Student: The target is a cyclic nucleotide-binding domain-containing protein from Intrasporangium sp., and the binder is a nanobody.

Target sequence: MTLRAFLRDDDLFSDVPDDLLDTIIERGSEQQVPSGRELVRQDQSGGGLHVLLDGSADVMINGKQVATLGPGDYFGEMSLIDKAPHSATVVSGPAGVKTFILSPATFQGLLDLSPHCDRVALKILTRRVRRLEEAARNTTA

Starting nanobody: DVQLQESGGGLVQAGGSLRLSCAASGSALTDYIVGWWRQAPGKEREFVARITPAGRKLLADSVKGRFTISIDSAENTLALQMNRLKPEDTAVYYCFARDVIQYWGQGTQVTVSS

Co-folded model of the target and the binder:
Amino acid sequence: MTLRAFLRDDDLFSDVPDDLLDTIIERGSEQQVPSGRELVRQDQSGGGLHVLLDGSADVMINGKQVATLGPGDYFGEMSLIDKAPHSATVVSGPAGVKTFILSPATFQGLLDLSPHCDRVALKILTRRVRRLEEAARNTTA
Amino acid sequence: DVQLQESGGGLVQAGGSLRLSCAASGSALTDYIVGWWRQAPGKEREFVARITPAGRKLLADSVKGRFTISIDSAENTLALQMNRLKPEDTAVYYCFARDVIQYWGQGTQVTVSS
Repeated sequence: MTLRAFLRDDDLFSDVPDDLLDTIIERGSEQQVPSGRELVRQDQSGGGLHVLLDGSADVMINGKQVATLGPGDYFGEMSLIDKAPHSATVVSGPAGVKTFILSPATFQGLLDLSPHCDRVALKILTRRVRRLEEAARNTTA
Repeated sequence: DVQLQESGGGLVQAGGSLRLSCAASGSALTDYIVGWWRQAPGKEREFVARITPAGRKLLADSVKGRFTISIDSAENTLALQMNRLKPEDTAVYYCFARDVIQYWGQGTQVTVSS
């Protein structure tokens, strides 16, 4: 599957017009990461949005694995919205991982070009609010 | 917490079909990213398919066009319809549900004979 086809089917970029999607692809970057590498580290900031294209990555909170991310998942998204520290460490999985990376500076420049990038930011925030709501419910259960 | 139970695995001849089900309790599946991974003997787990809360579906290239993923929200079940099965589809299939924490079923064996 091409990067363009992959992002077209992705939840975050599904509403982005084709010409803007092509610009996002041009300005972002792909990275192939061997197994066992930290992609972002808990309590540190930076790094931008990572969208998993292939392989897997493990989400670690306080040294404990809490999730396995696969194709179509994303992380590091708070770098696009604020500069808050990451809530988890993400480590490339046993077969490594291929990611598409969008830096905060690149994303900010895209926001200035199109209101469709505002919709991407809104989707990120909505998903984060839902995650916080689920965590609050599960903590009391 | 979400509790997941797979069913529908078994032995099938190549070219055949199977439908896997994953029954969920504790929470509505529509609030989670839900899907399937599989693991063949001696191999790492392989992504198969998932649905987001917004209803967006993604299938691995190896199964696209042959497998279909769906949720029955009334029954709170996730399904994987597997058509035109090949021997390389032989694996234990695990359903998952994830928000911050990922929940797994115990797996169901699919064996495709040539």

Where do they meet?

Tutor: The site spans the target's strand and loop residues from Val66 to Asp73, a loop bearing Asp11 and Ser14, and a helix including Arg127 to Asn138. Numbering is sequential along each chain, not by antibody convention. Every structure and binding effect here comes from computation rather than experiment.

Student: In the binder's CDR3, Arg98 lies against target Leu69 and forms a salt bridge with Asp73. Would changing arginine 98 to alanine be a step backward?

Tutor: Yes, predicted binding worsens, and no reliable bound arrangement emerges. Alanine has neither the reach nor the charge to pair with Asp73, which probably explains the loss.

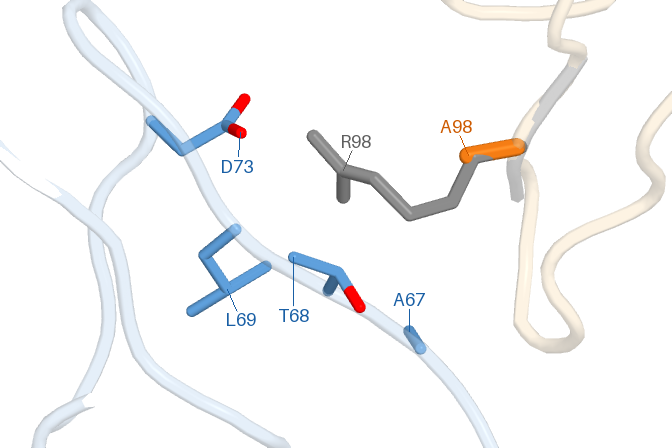
Arginine 98 to alanine is overlaid on the earlier pose, with the old side chain gray, the new one orange, and target Ala67, Thr68, Leu69 and Asp73 blue. The close-ups each come from a single predicted structure, whose polar contacts are dashed; a bond that most other predictions lack is treated as absent in the text.

Student: Ile101, also in CDR3, only grazes target Val66. Could isoleucine 101 to tyrosine boost affinity?

Tutor: Yes, it is predicted to boost binding. Tyr101 rests against Val66, suggesting that the larger ring covers a hydrophobic surface that isoleucine hardly reaches. This becomes the best design so far.

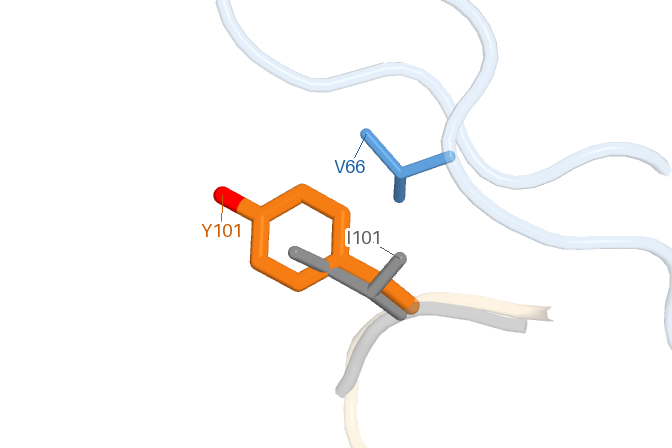
Isoleucine 101 to tyrosine is shown beside target Val66.

Student: CDR1's Ile33 brushes target Asp73 and Arg127, while CDR2's Leu58 sits against target Phe6 and Pro71. Would isoleucine 33 to serine with leucine 58 to phenylalanine tighten or loosen the grip?

Tutor: Loosen it greatly, by prediction, leaving the binder's placement uncertain. Phenylalanine may crowd a patch that fits leucine, or serine may remove support for the binding loops, but the two effects cannot be separated.

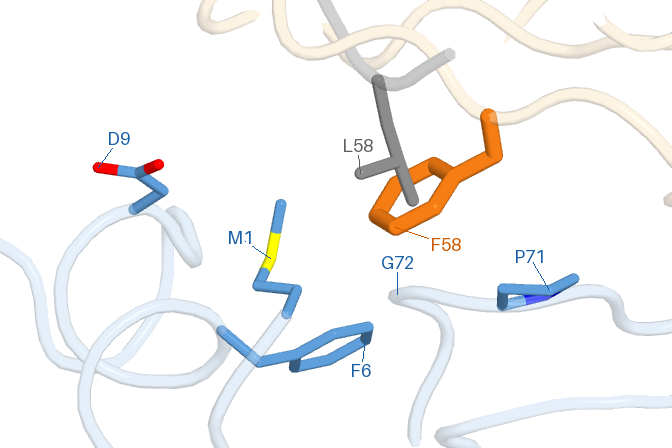
Leucine 58 to phenylalanine is shown with target Met1, Phe6, Asp9, Pro71 and Gly72.

Student: In CDR2, Arg50 lightly contacts target Pro71 and Gly72, and Ala54 just reaches target Asp11. If we changed arginine 50 to phenylalanine and alanine 54 to asparagine, would binding suffer?

Tutor: Yes, modelled binding suffers badly. With no dependable structure of the complex, this design alone cannot tell us which substitution is responsible.

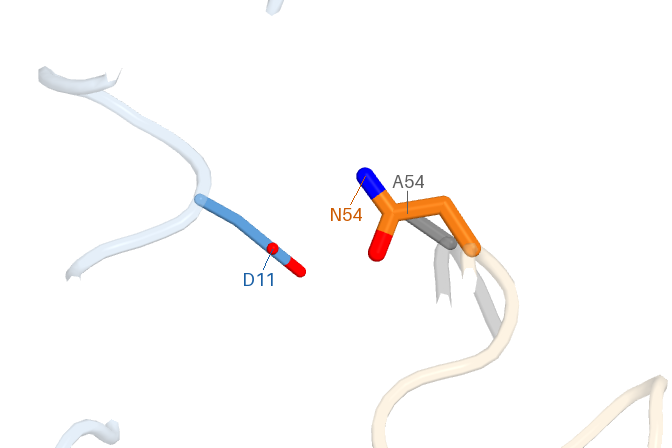
Alanine 54 to asparagine is overlaid on the earlier pose near target Asp11.

Student: Would arginine 50 to asparagine alone, at that light contact with target Pro71 and Gly72, be a step backward?

Tutor: Yes, predicted binding worsens sharply, with no clear docking position. Arginine's sparse contacts don't explain so large an effect, though its length or charge may matter.

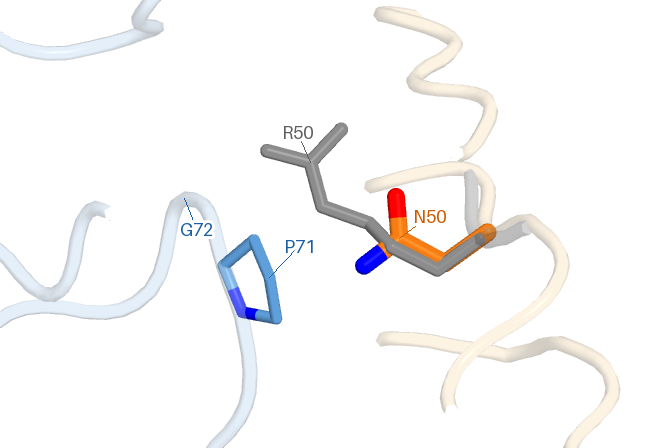
Arginine 50 to asparagine is overlaid on the earlier pose beside target Pro71 and Gly72.

Student: Rings often stack on proline. Could arginine 50 to phenylalanine by itself, next to target Pro71, boost affinity?

Tutor: No, it is expected to reduce binding greatly, and no trustworthy complex appears. This substitution is therefore damaging even without Asn54. Bulk apparently cannot replace arginine, whose positive charge may suit the surface around target Asp73.

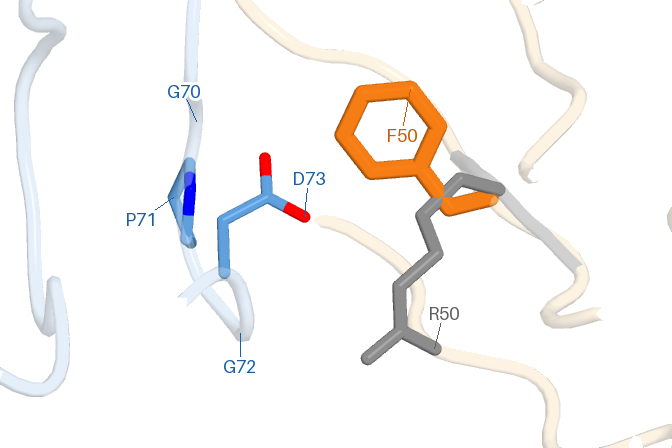
Arginine 50 to phenylalanine is overlaid on the earlier pose with target Gly70, Pro71, Gly72 and Asp73.

Student: CDR3's Gln102 shares a backbone-to-backbone hydrogen bond with target Val66, lies along Ala67 and Thr68, and hydrogen-bonds to Thr68's backbone. Would glutamine 102 to serine, plus arginine 50 to tyrosine beside target Pro71, tighten or loosen the grip?

Tutor: Loosen it severely in the model, with no settled placement. Serine could keep the backbone pairing while losing side-chain contact, but removing Arg50 might account for the whole decline.

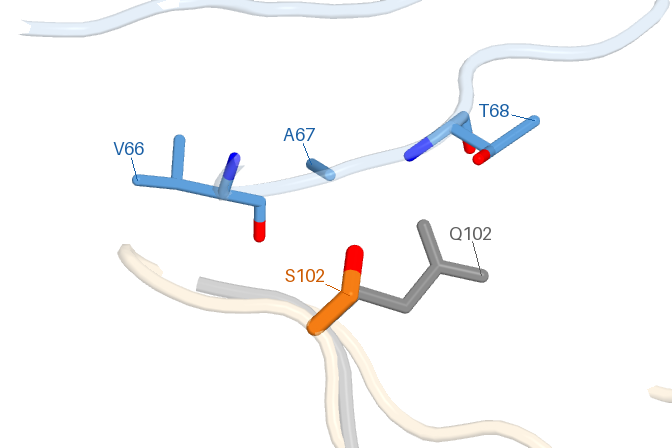
Glutamine 102 to serine is overlaid on the earlier pose along target Val66, Ala67 and Thr68.

Student: CDR1's Asp31 skims target Glu134, as binder Ala54 does target Asp11. With aspartate 31 to serine and alanine 54 to glutamate, would binding suffer?

Tutor: No, predicted binding actually improves greatly. Glu54 forms a salt bridge with target Arg130, despite lying near the similarly charged Asp11. Ser31 still only skims Glu134, but losing a negative charge there may ease repulsion. Either could contribute, and both join Tyr101 in the best design so far.

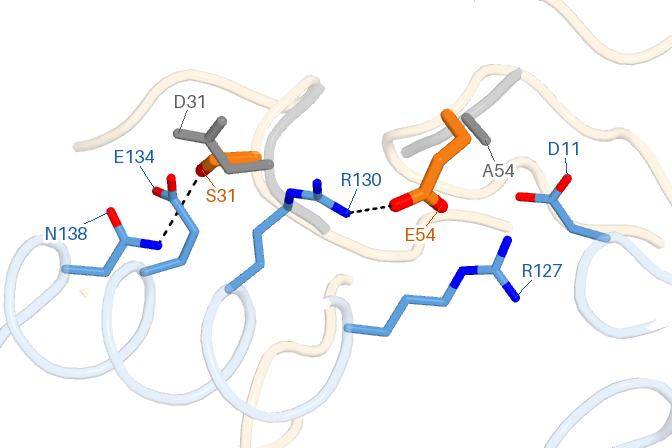
Alanine 54 to glutamate and aspartate 31 to serine are shown with target Asp11, Arg127, Arg130, Glu134 and Asn138.

Student: Binder Arg98 now rests on target Ala67 and still pairs with Asp73, while binder Asp99 grazes the target helix at Arg131, Glu134, Ala135 and Asn138. Would arginine 98 to serine with aspartate 99 to alanine be a step backward?

Tutor: Yes, computed binding is far worse, and the binder's position is unresolved. Losing the Asp73 salt bridge is a plausible cause, although Ala99 may contribute.

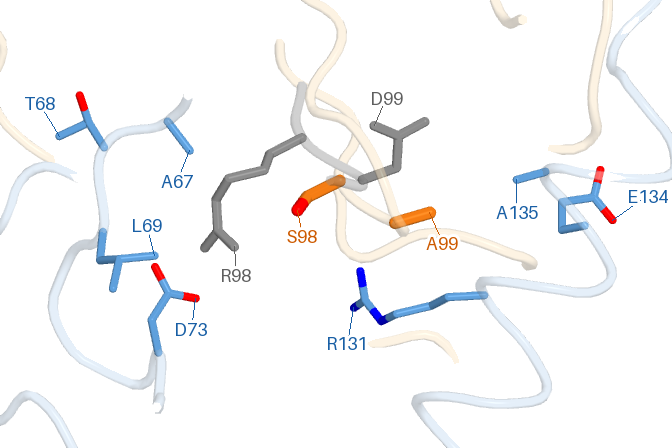
Arginine 98 to serine and aspartate 99 to alanine are shown with target residues including Ala67, Asp73, Arg131 and Glu134.

Student: Could arginine 98 to glutamine, keeping a long polar side chain near target Ala67 and Asp73, boost affinity?

Tutor: No, it is predicted to reduce binding greatly, again without a convincing complex. Glutamine can hydrogen-bond but is neutral, like alanine and serine, so this position seems to need the positive charge.

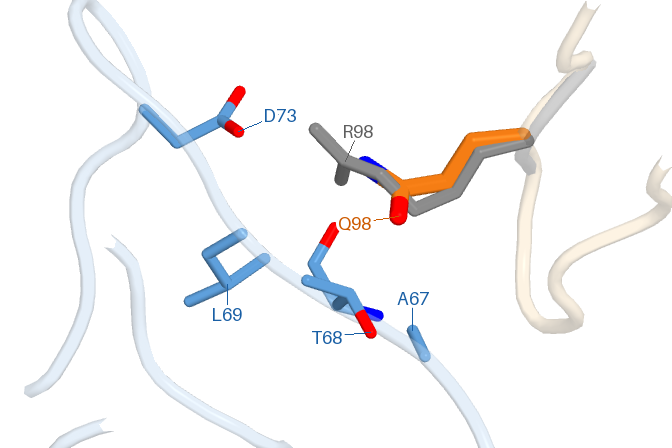
Arginine 98 to glutamine is overlaid on the earlier pose near target Ala67, Thr68, Leu69 and Asp73.

Student: Binder Glu54 pairs with target Arg130 near Asp11, and binder Leu58 covers target Phe6 and Pro71. Would glutamate 54 to leucine with leucine 58 to tyrosine tighten or loosen the grip?

Tutor: Loosen it substantially, the prediction says. Leu54 only brushes target Arg127 and Arg130, while Tyr58 lies against target Asp10 and Gly72 and hydrogen-bonds to Asp11's backbone. Binder Trp37 gains contact with target Leu69, and binder Arg50 gains hydrogen bonds to the backbone of target Pro71 and Gly72. These gains apparently cannot repay the loss of the salt bridge and leucine's hydrophobic fit.

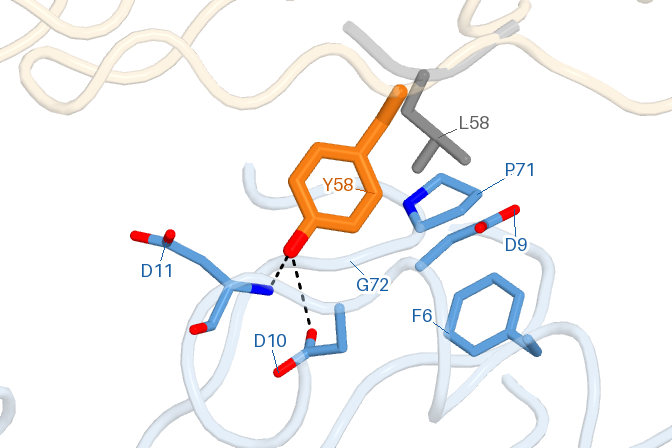
Leucine 58 to tyrosine is shown with target Phe6, Asp9, Asp10, Asp11, Pro71 and Gly72.

Student: CDR2's Pro53 has no consistent contact with the target. If we changed proline 53 to asparagine, would binding suffer?

Tutor: No, it is expected to hold about steady. Asn53 just reaches target Glu134, and binder Glu54 gains a salt bridge with target Arg127, but binder Arg45 loses a hydrogen bond to target Thr68. These changes may cancel, and Pro53 stays.

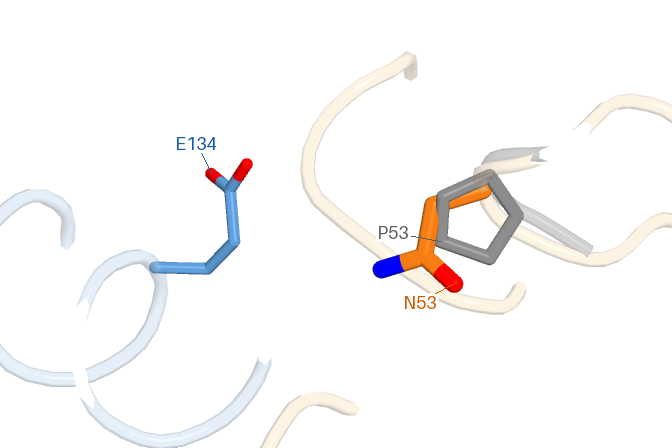
Proline 53 to asparagine is shown near target Glu134.

Student: Binder Ser31 skims target Glu134, and binder Arg50 skims target Pro71 and Gly72. Would serine 31 to asparagine with arginine 50 to aspartate be a step backward?

Tutor: Yes, predicted binding falls steeply, with no reliable docking. Reversing the charge at position 50 fits the earlier losses there, though Asn31's share is unknown.

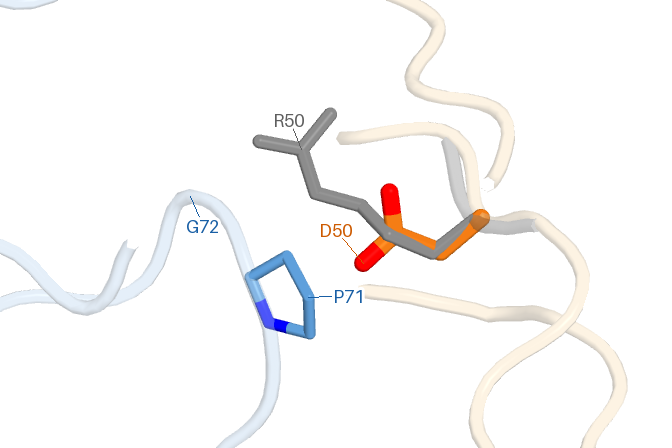
Arginine 50 to aspartate is overlaid on the earlier pose beside target Pro71 and Gly72.

Student: Binder Tyr101 leans on target Val66. Could tyrosine 101 to glycine boost affinity?

Tutor: No, modelled binding drops greatly, and the complex is poorly defined. Glycine leaves no side chain to cover Val66 and may also make CDR3 too flexible.

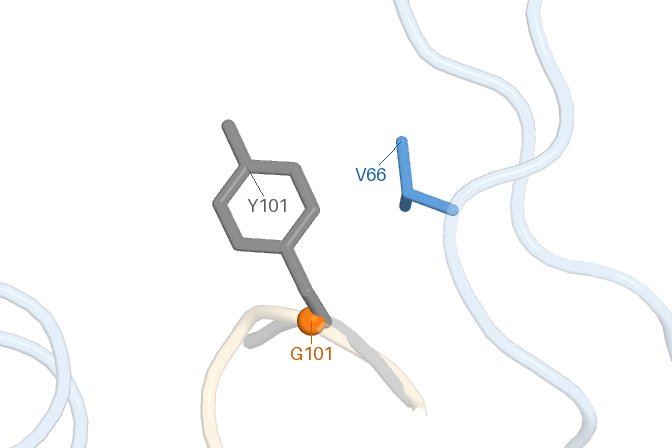
Tyrosine 101 to glycine is overlaid on the earlier pose beside target Val66.

Student: Take that same Val66 contact and binder Glu54's salt bridge to target Arg130. Would tyrosine 101 to asparagine with glutamate 54 to tyrosine tighten or loosen the grip?

Tutor: Loosen it markedly, by prediction, with no dependable placement. The design gives up both a charge partner for Arg130 and the ring against Val66, and either loss could matter.

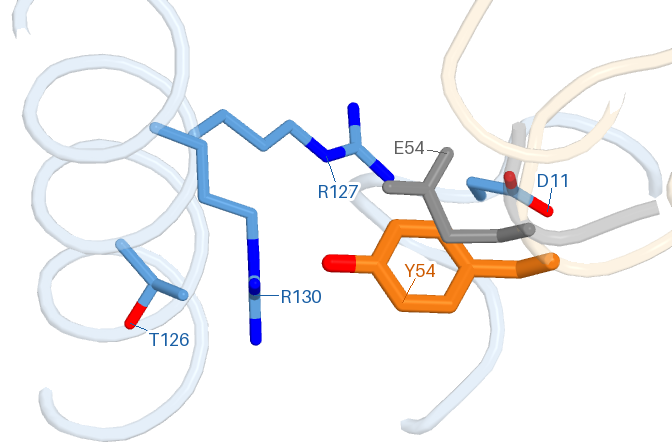
Glutamate 54 to tyrosine is shown with target Asp11, Thr126, Arg127 and Arg130.

Student: CDR1's Tyr32 grazes target Asn138. CDR2's Arg56 lies against target Asp11, forms a salt bridge with it, and hydrogen-bonds to Ser14. With tyrosine 32 to threonine and arginine 56 to tyrosine, would binding suffer?

Tutor: No, predicted binding actually improves, and both substitutions are kept. Thr32 sits against target Glu134, while Tyr56 preserves the Asp11 contact and Ser14 hydrogen bond without the salt bridge. Binder Val2 now meets target Asn138, binder Ser27 hydrogen-bonds to target Glu134, and binder Glu54 rests on target Arg127, although binder Arg45 loses its bond to target Thr68. The smaller threonine may let CDR1 approach the helix, but neither substitution can be credited alone.

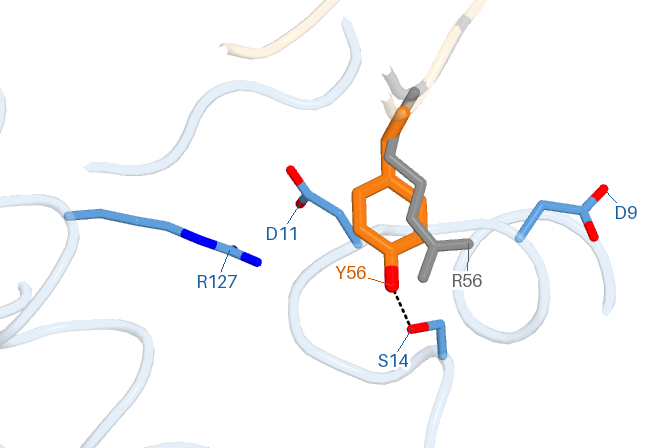
Arginine 56 to tyrosine is shown with target Asp9, Asp11, Ser14 and Arg127.

Student: Which design is best overall?

Tutor: That one, carrying Ser31, Thr32, Glu54, Tyr56 and Tyr101. It is predicted to bind far better than the starting nanobody, with a confidently modelled interface.

Final sequence: DVQLQESGGGLVQAGGSLRLSCAASGSALTSTIVGWWRQAPGKEREFVARITPEGYKLLADSVKGRFTISIDSAENTLALQMNRLKPEDTAVYYCFARDVYQYWGQGTQVTVSS

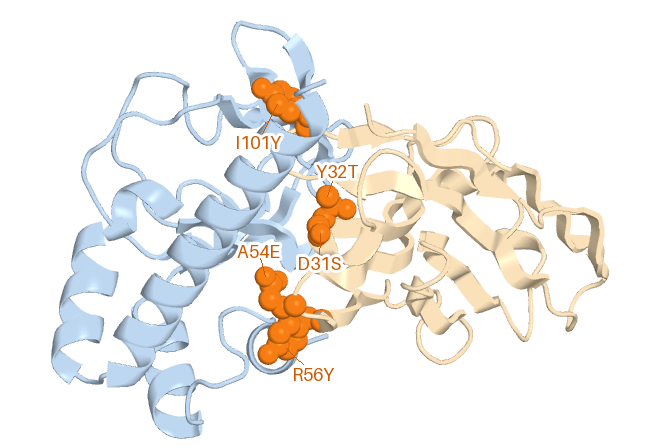
The whole final complex is shown with the target pale blue, the binder pale orange, and side chains that differ from the start as orange spheres.

Student: So what does this target want from a binder?

Tutor: Along the target's Val66 to Asp73 stretch, the predictions favor arginine at binder position 98 to pair with Asp73, and a large side chain such as tyrosine at 101 to cover Val66. They also strongly favor keeping binder Arg50, despite its light contacts. Binder Gln102 pairs with the target's backbone, while binder Trp37, Phe47 and Leu58 supply hydrophobic contact around target Gly70, Pro71 and Phe6.

At the target's helix, the favored design places binder Glu54 opposite Arg127 and Arg130, and small neutral residues at binder positions 31 and 32 beside Glu134. At the target's Ser14, it keeps a hydrogen-bonding side chain at binder position 56. These preferences are less certain because they come from paired substitutions.

The predictions argue against neutralizing Arg98, replacing Arg50 or stripping away Tyr101's ring, and more tentatively against an aromatic residue at 58 or an uncharged one at 54.